# Substitutions in a nanobody against a DUF2087 domain-containing protein

The target is a DUF2087 domain-containing protein: MTWEALLEKIEKRFGTSPSEEALLFLIGLNELGGWPAGEERQVKADLIRLGTAVLLCRAGYLERTGTDAEGWPVYERRAPLPPWPAAQQRRFLREAILSYFAEIGEL

The starting nanobody, numbered sequentially along its chain: QVQLQESGGGLVQPGGSLRLSCAASGSDVSRYIMGWYRQAPGKQREPVAISLLGGRVLYAEPVKGRFTISRDNAQNKVYLQMNSLKPEDTAVYYCWLIAIANLGSSWGQGTQVTVSS

Predicted structure:
Amino acid sequence: MTWEALLEKIEKRFGTSPSEEALLFLIGLNELGGWPAGEERQVKADLIRLGTAVLLCRAGYLERTGTDAEGWPVYERRAPLPPWPAAQQRRFLREAILSYFAEIGEL
Amino acid sequence: QVQLQESGGGLVQPGGSLRLSCAASGSDVSRYIMGWYRQAPGKQREPVAISLLGGRVLYAEPVKGRFTISRDNAQNKVYLQMNSLKPEDTAVYYCWLIAIANLGSSWGQGTQVTVSS
């Protein structure tokens, strides 16, 4: 599945095309399995961060080591992140997002 | 710009029921994650029930089994059916949404729910 095909599928179903941050947010929400308490702006930032951590974990750079007192997954570094230029980081992120949605199938 | 208006709040005895309604205008509700927050006096605003784009729902633990969120895309509305109400459910209830295009959010004005003998 291509990046454009993913965005088209989502737009066809929901009438809007998501940003990359929104896709990370959805990954974080799917992994957490619930909407956390807290100030809304902070919750959105935390879910984006969780979505990124999930992808880095699937790629072997992070390892999930537990759950904190508030129910959030805890990650630790398993391997150093490559010192990629911004464009390469963006390509990595897109490929990781595509792999995630290809595996789970639905939003 | 989407606008949200709640209705259906009021005074009810413990064990009673209320149905909150949220009317949206300016855009289709099918494009948003939507839900309900509540804020009791002296407390932070907290999530109650969230309806995802595809209709999957998430509930706060204290309301599971008692509250049901639903959508009516044809009428552009979201509902919260509240059963077995308890005094601790007393709060202002807010309809809310997030757009997946930019994660922007909108809030209704709130409707008071009071559960008291």
């Amino acid at each position: 599945m291509t990046w454009e095909a993913l965005l088209e599928k989502i737009e066809k179903r929901f009438g809007t095309s998501p940003s990359e941050e929104a896709l990370l947010f959805l990954i974080g929400l799917n992994e957490l399995g619930g909407w956390p308490a807290g100030e809304e702006r902070q919750v959105k930032a935390d879910l984006i961060r969780l979505g990124t951590a999930v992808l880095l974990c699937r790629a072997g750079y992070l390892e999930r080591t537990g759950t904190d007192a508030e129910g959030w997954p805890v990650y630790e570094r398993r391997a150093p992140l490559p010192p990629w230029p911004a464009a390469q980081q963006r390509r990595f992120l897109r490929e990781a997002i595509l792999s995630y949605f290809a595996e789970i199938g639905e939003l | 710009q989407v606008q949200l208006q709640e209705s259906g709040g009021g005074l009810v005895q413990p064990g009673g029921s209320l149905r909150l309604s949220c009317a949206a205008s300016g855009s289709d509700v099918s494009r948003y994650i939507m839900g309900w927050y509540r804020q009791a006096p002296g407390k932070q605003r907290e999530p109650v029930a969230i309806s995802l784009l595809g209709g999957r729902v998430l509930y706060a633990e204290p309301v599971k089994g008692r509250f049901t969120i639903s959508r009516d895309n044809a009428q552009n509305k979201v509902y919260l059916q509240m059963n077995s109400l308890k005094p601790e459910d007393t709060a202002v209830y807010y309809c809310w949404l997030i757009a997946i295009a930019n994660l922007g959010s909108s809030w209704g004005q709130g409707t008071q729910v009071t559960v008291s003998s």

Nothing here is measured; every structure and outcome is a prediction.

## S30V + I100M + S105Y

Binder S30 in CDR1 grazes target F14; in CDR3, I100 rests on target T16 and P18, and S105 hydrogen-bonds to target E40. The mutant's predicted affinity roughly equals that of the starting design, which remains the incumbent. In a shifted pose, V30 meets target F14 and M100 reaches L26, while Y105 loses the hydrogen bond. Gains and losses may cancel.

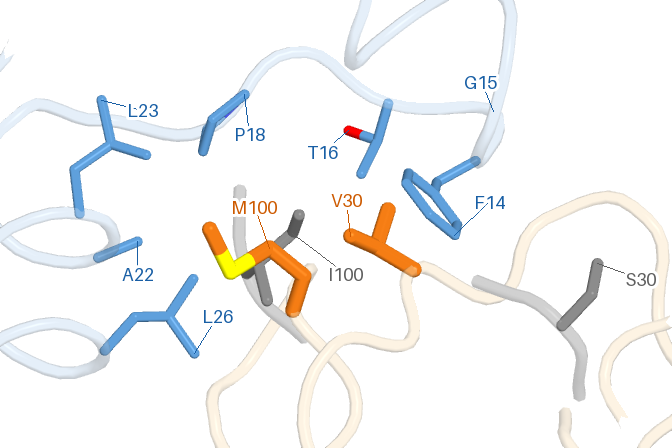
I100M and S30V near target F14, P18 and L26, with old side chains gray, new ones orange and target residues blue. Throughout, dashed lines are the polar contacts of just the one model drawn; only those that persist from model to model count as bonds in the text.

## R31Q + A101Q + L103Y

Binder R31 hydrogen-bonds to the target's G15 backbone, A101 skims the target's T16–S19 stretch, and L103 sits among target E21, A22, F25 and I48. The binding outlook is likely negative, so the incumbent stays. Y103 gains hydrogen bonds, but the pose moves and binder Y37, P47 and I50 lose contacts with target W35, perhaps the greater cost.

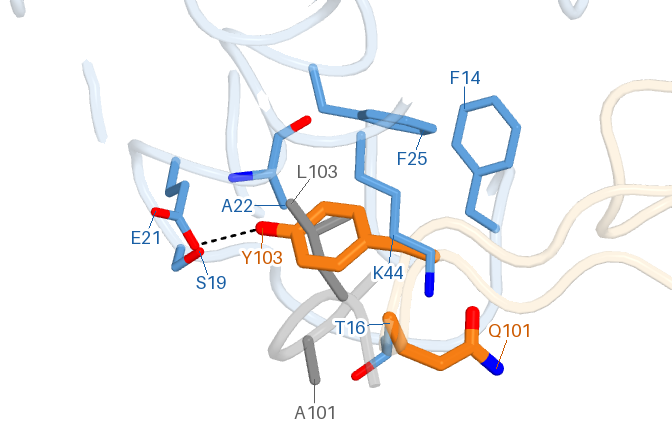
L103Y and A101Q near target T16, E21, A22 and F25.

## I98E + A99R + A101G

In CDR3, I98 lies against target W35 and K44, A99 has no steady partner, and A101 brushes the target's T16 loop. All told, this mutant is predicted to bind far more weakly, and is dropped. No reliable pose emerges. Burying a charge at position 98 could be responsible, though the substitutions cannot be separated.

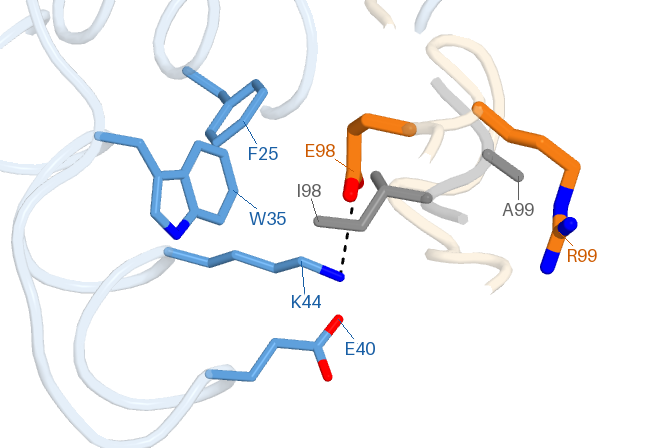
I98E and A99R with target F25, W35, E40 and K44.

## L52S + I100P + A101P

L52 in CDR2 touches target L29, while binder I100 and A101 face the target's T16 loop. With these substitutions in place, the binder is expected to hold much more loosely, so they are discarded. S52 and P100 keep only glancing contacts, although P101 meets target T16. Lost hydrophobic surface and a proline-constrained CDR3 are plausible causes.

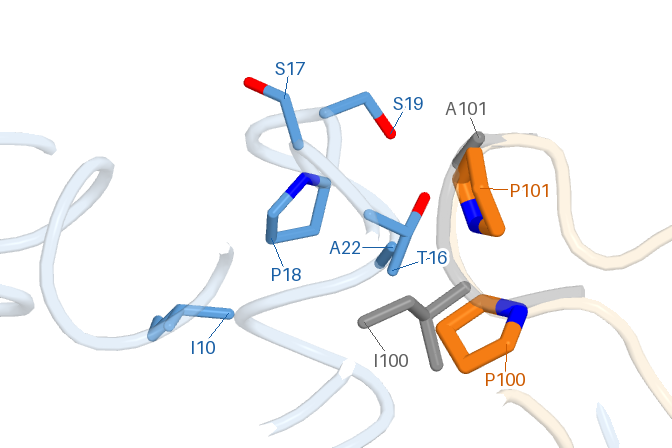
I100P and A101P near target T16, P18 and A22.

## R31L + L53W + G54F

Binder R31 bonds to the target's G15 backbone, L53 leans on target F14, and G54 grazes target R13 and F14. In this binder, the combination reduces predicted binding and is not kept. Both new aromatics reach target F101, but the G15 bond goes, as do framework contacts with target W35 and E40. The added bulk apparently fails to compensate.

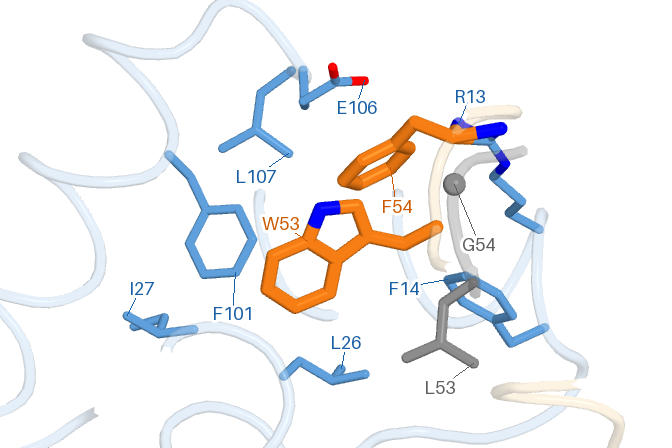
L53W and G54F near target R13, F14 and F101, with the old binder laid onto the new pose.

## R31G

Here binder R31, the partner of target G15, changes alone. In terms of predicted binding, R31G is neither a clear gain nor a loss, and the incumbent stands. The pose shifts, bringing binder Y32 onto target F14 and binder I33 onto target L29 and N30. That may offset the lost G15 bond and weakened contact with target W35.

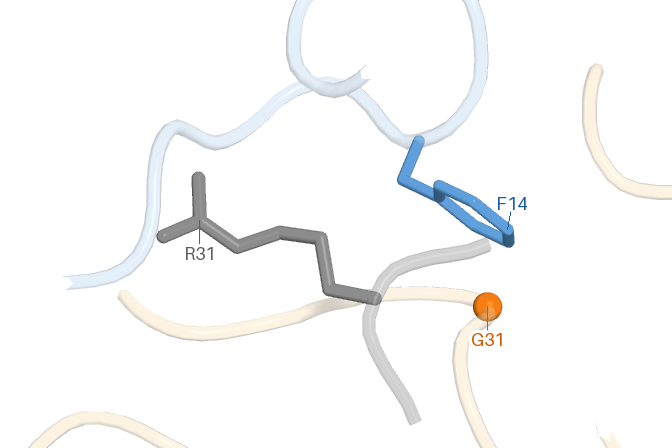
R31G beside target F14, with the old binder laid onto the new pose.

## W96A + I100W + A101T

Binder W96 contacts target W35 and hydrogen-bonds to E40, while binder I100 and A101 border the target's T16 loop. The computed affinity trails the incumbent's by a wide margin, and the mutant is dropped. There is no trustworthy pose to inspect; a cavity at 96 or crowding at 100 could contribute.

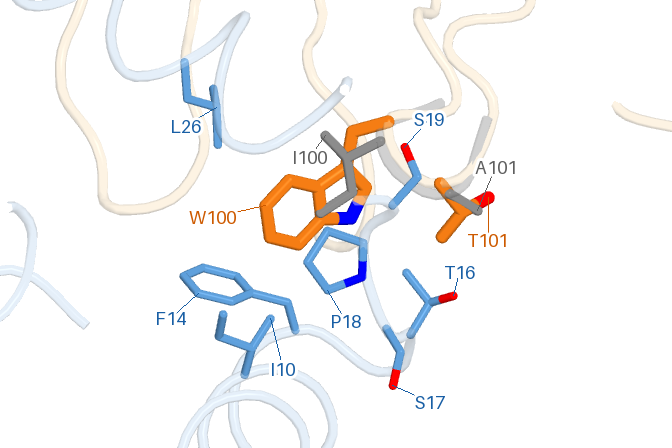
I100W and A101T with target F14, T16, P18 and L26.

## L52I + L58H + I100L

Binder L52 and L58 share target L29, L58 also touches target G34, and I100 rests on target T16 and P18. The predicted binding outlook is positive, and this mutant becomes the incumbent. I52 extends to target G33 and G34, H58 hydrogen-bonds to the target's W35 backbone, and L100 settles against target F14, F25 and L26. Pairing an exposed backbone group and covering a hydrophobic patch could both help, but neither is isolated.

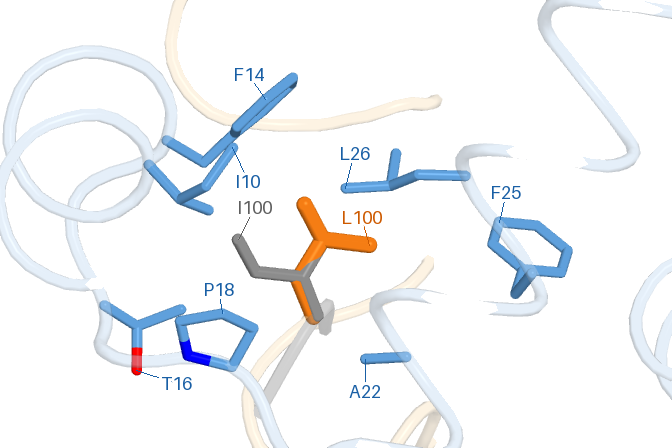
I100L among target F14, F25 and L26.

## R31L

In the incumbent, R31 lies along target F14 and G15. All told, the mutant is modelled to bind more weakly, so arginine stays. L31 scarcely reaches F14, and contacts with target G33 and T16 disappear elsewhere. Leucine may fit poorly against this loop; since glycine was tolerated in the starting design, losing arginine is probably not the whole explanation.

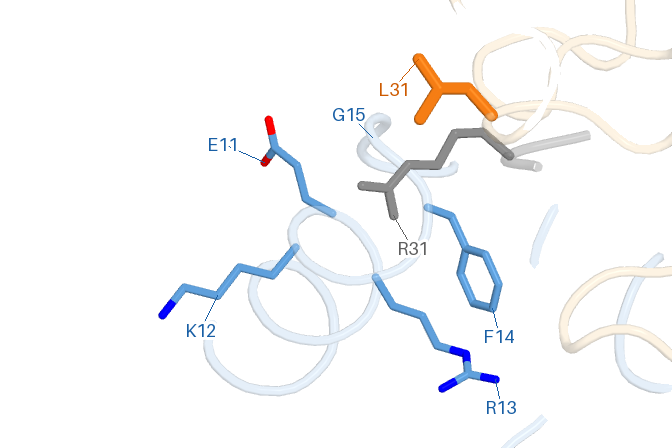
R31L near target R13, F14 and G15.

## S30W

Binder S30 has no steady target contact in the incumbent. Once S30W is introduced, the binder is predicted to hold more tightly, and the substitution is carried forward. W30 spreads over target R13, F14 and G15, its backbone bonds to R13, and binder R31 regains its G15 bond. The broad indole probably covers a helix end that serine leaves exposed, outweighing the approach of binder R71 to the like-charged target R13.

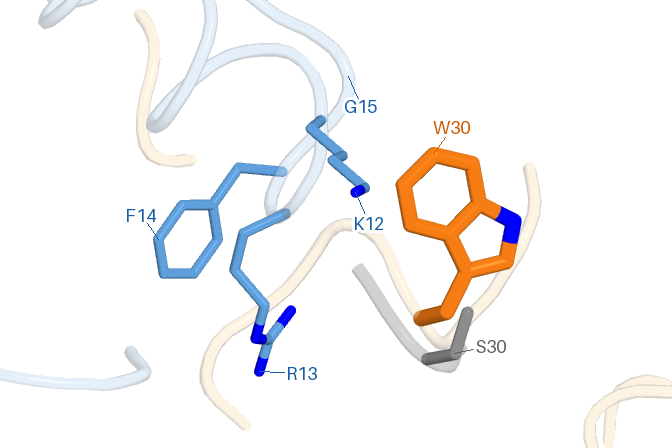
S30W against target R13, F14 and G15.

## I33V + L53I + L100V

Binder I33 contacts target F25 and L29; L53 meets target L26, N30 and L107; L100 touches target F14, T16, A22 and L26. In this binder, the trio sharply reduces expected binding and is rejected. The pose slips, leaving V33 on target L29, I53 on target E106 and V100 on target P18. Shorter or β-branched replacements seemingly fail to fill the hydrophobic surface.

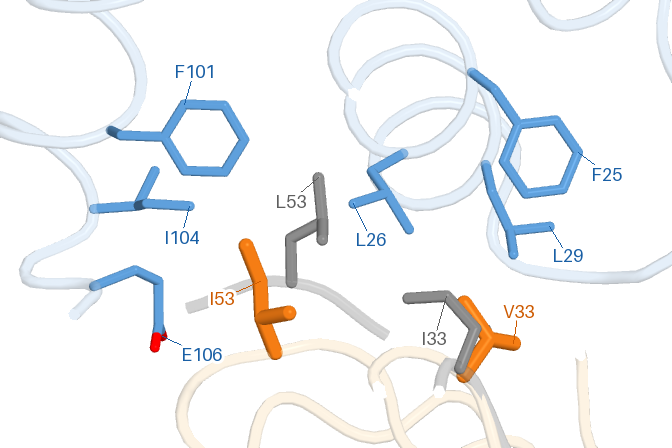
L53I and I33V near target F25, L26, L29 and E106, with the old binder laid onto the new pose.

## R31I + G54V + G104W

Binder R31 engages target F14 and G15, G54 skims target E106 and L107, and G104 brushes target K44. In terms of predicted binding, this is a large step backward, and the incumbent stays. No dependable pose results, so contacts cannot explain it. The glycines may occupy places with little room for these side chains.

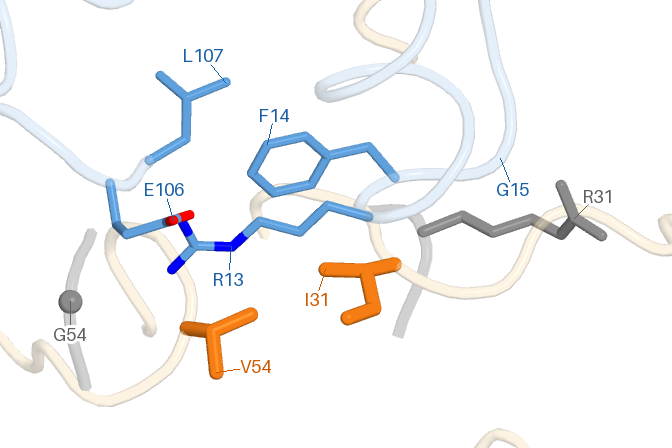
R31I and G54V with target F14, G15, E106 and L107.

## A101S

Binder A101 now rests on target T16. The affinity predicted for A101S about equals the incumbent's, and alanine is retained. Serine keeps the same contact while binder L100 loses touch with T16, so the hydroxyl appears to add little.

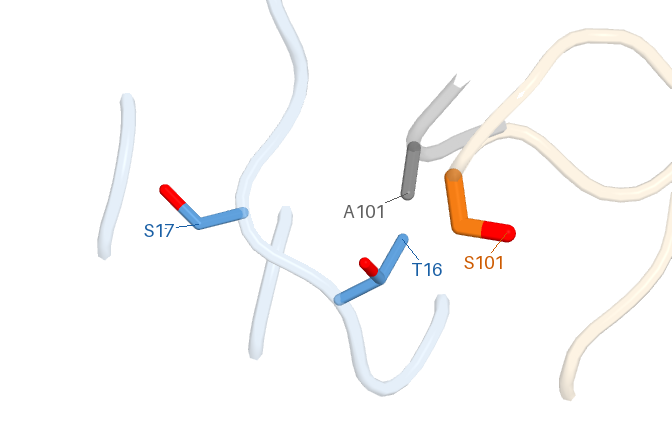
A101S beside target T16 and S17.

## M34V

M34 in CDR1 makes no consistent contact with the target. The computed binding outlook is positive, and M34V joins the incumbent. Valine has no steady partner either, so contacts do not explain the gain. This position usually points into the nanobody core, where it might influence how CDR1 sits.

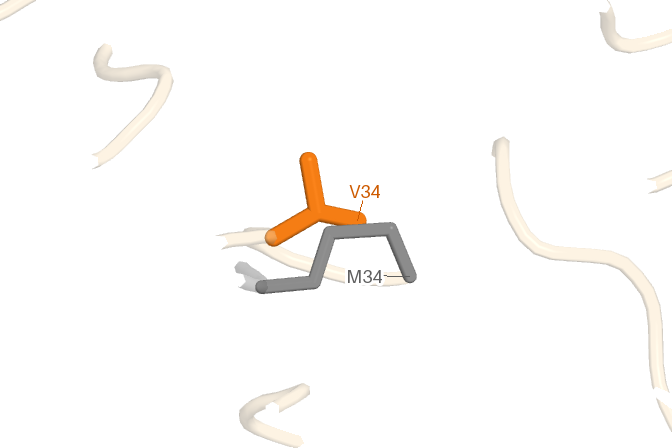
M34V, with no target residue close enough to draw.

## A101D

Binder A101 still sits against target T16. All told, the mutant is expected to bind much as before, and is not kept. D101 stays on T16. Binder I33 trades target F25 for F14 and binder G54 gains a backbone bond to target L107, while other contacts with target W35 and T16 lapse. These exchanges apparently balance.

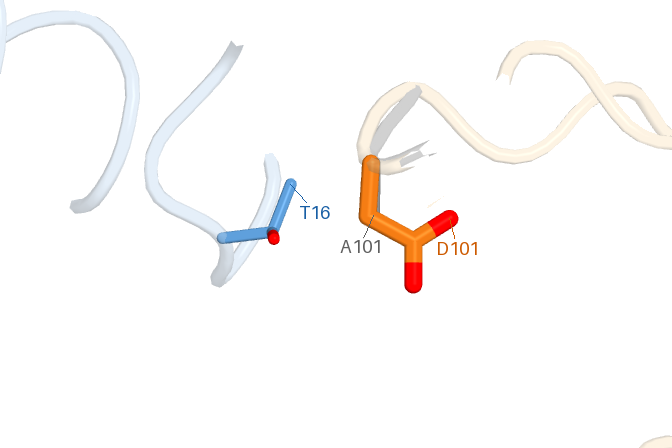
A101D beside target T16.

## W96I + A99S + A101D

Binder W96 touches target W35, A99 has no steady partner, and A101 meets target T16. With all three substitutions made, the binder is predicted to hold more tightly, and this mutant becomes the incumbent. I96 keeps the W35 contact, D101 hydrogen-bonds to T16, and framework Y37 now lies against target W35 and bonds to its backbone. A101D alone was neutral, which suggests that W96I, A99S or the combination is responsible; the smaller isoleucine may let Y37 settle closer.

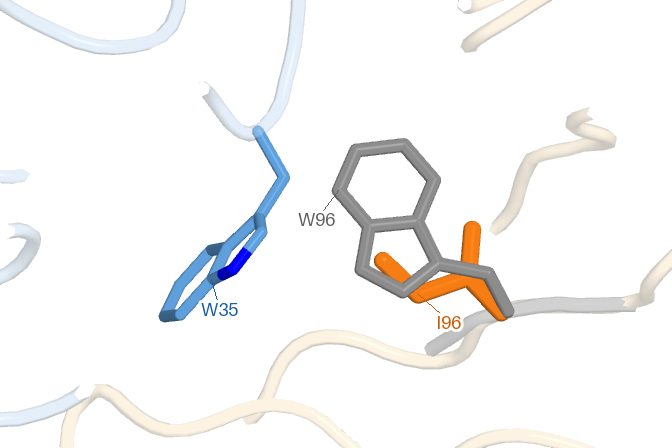
W96I beside target W35, with the old binder laid onto the new pose.

## The resulting design

The best design carries S30W + M34V + L52I + L58H + W96I + A99S + I100L + A101D. It has a confidently modelled interface and is predicted to bind far better than the starting nanobody.

Its sequence is: QVQLQESGGGLVQPGGSLRLSCAASGSDVWRYIVGWYRQAPGKQREPVAISILGGRVHYAEPVKGRFTISRDNAQNKVYLQMNSLKPEDTAVYYCILISLDNLGSSWGQGTQVTVSS

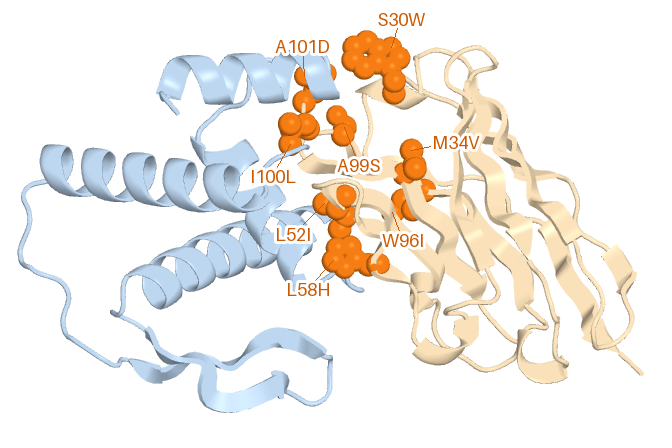
The final complex, with the target pale blue, the binder pale orange and side chains that differ from the start as orange spheres.

## What this target wants from a binder

The predictions favor an aliphatic center: binder I33, I52, L53, I98, L100 and L103 cover the helical surface formed by target F14, A22, F25, L26 and L29. Beside it, binder Y37, I96, I98 and S105 surround target W35, and position 96 does not need an aromatic ring.

At the edges, they favor a broad aromatic at binder position 30, over target R13 to G15, and polar groups that can hydrogen-bond. In the final model, R31 pairs with the target's G15 backbone, H58 with target N30, and D101 with target T16, although alanine, serine and aspartate fare alike when position 101 changes alone. Valine is favored at binder position 34 without steadily touching the target.

The predictions disfavor leucine at binder position 31. The other warnings come from combined substitutions and are less certain: charges at 98 and 99, prolines at 100 and 101, shrinking the side chains at 33, 52 or 100, alanine at 96, and bulk in place of G54 or G104. New contacts appear most useful when the hydrophobic center and the hold on target W35 survive.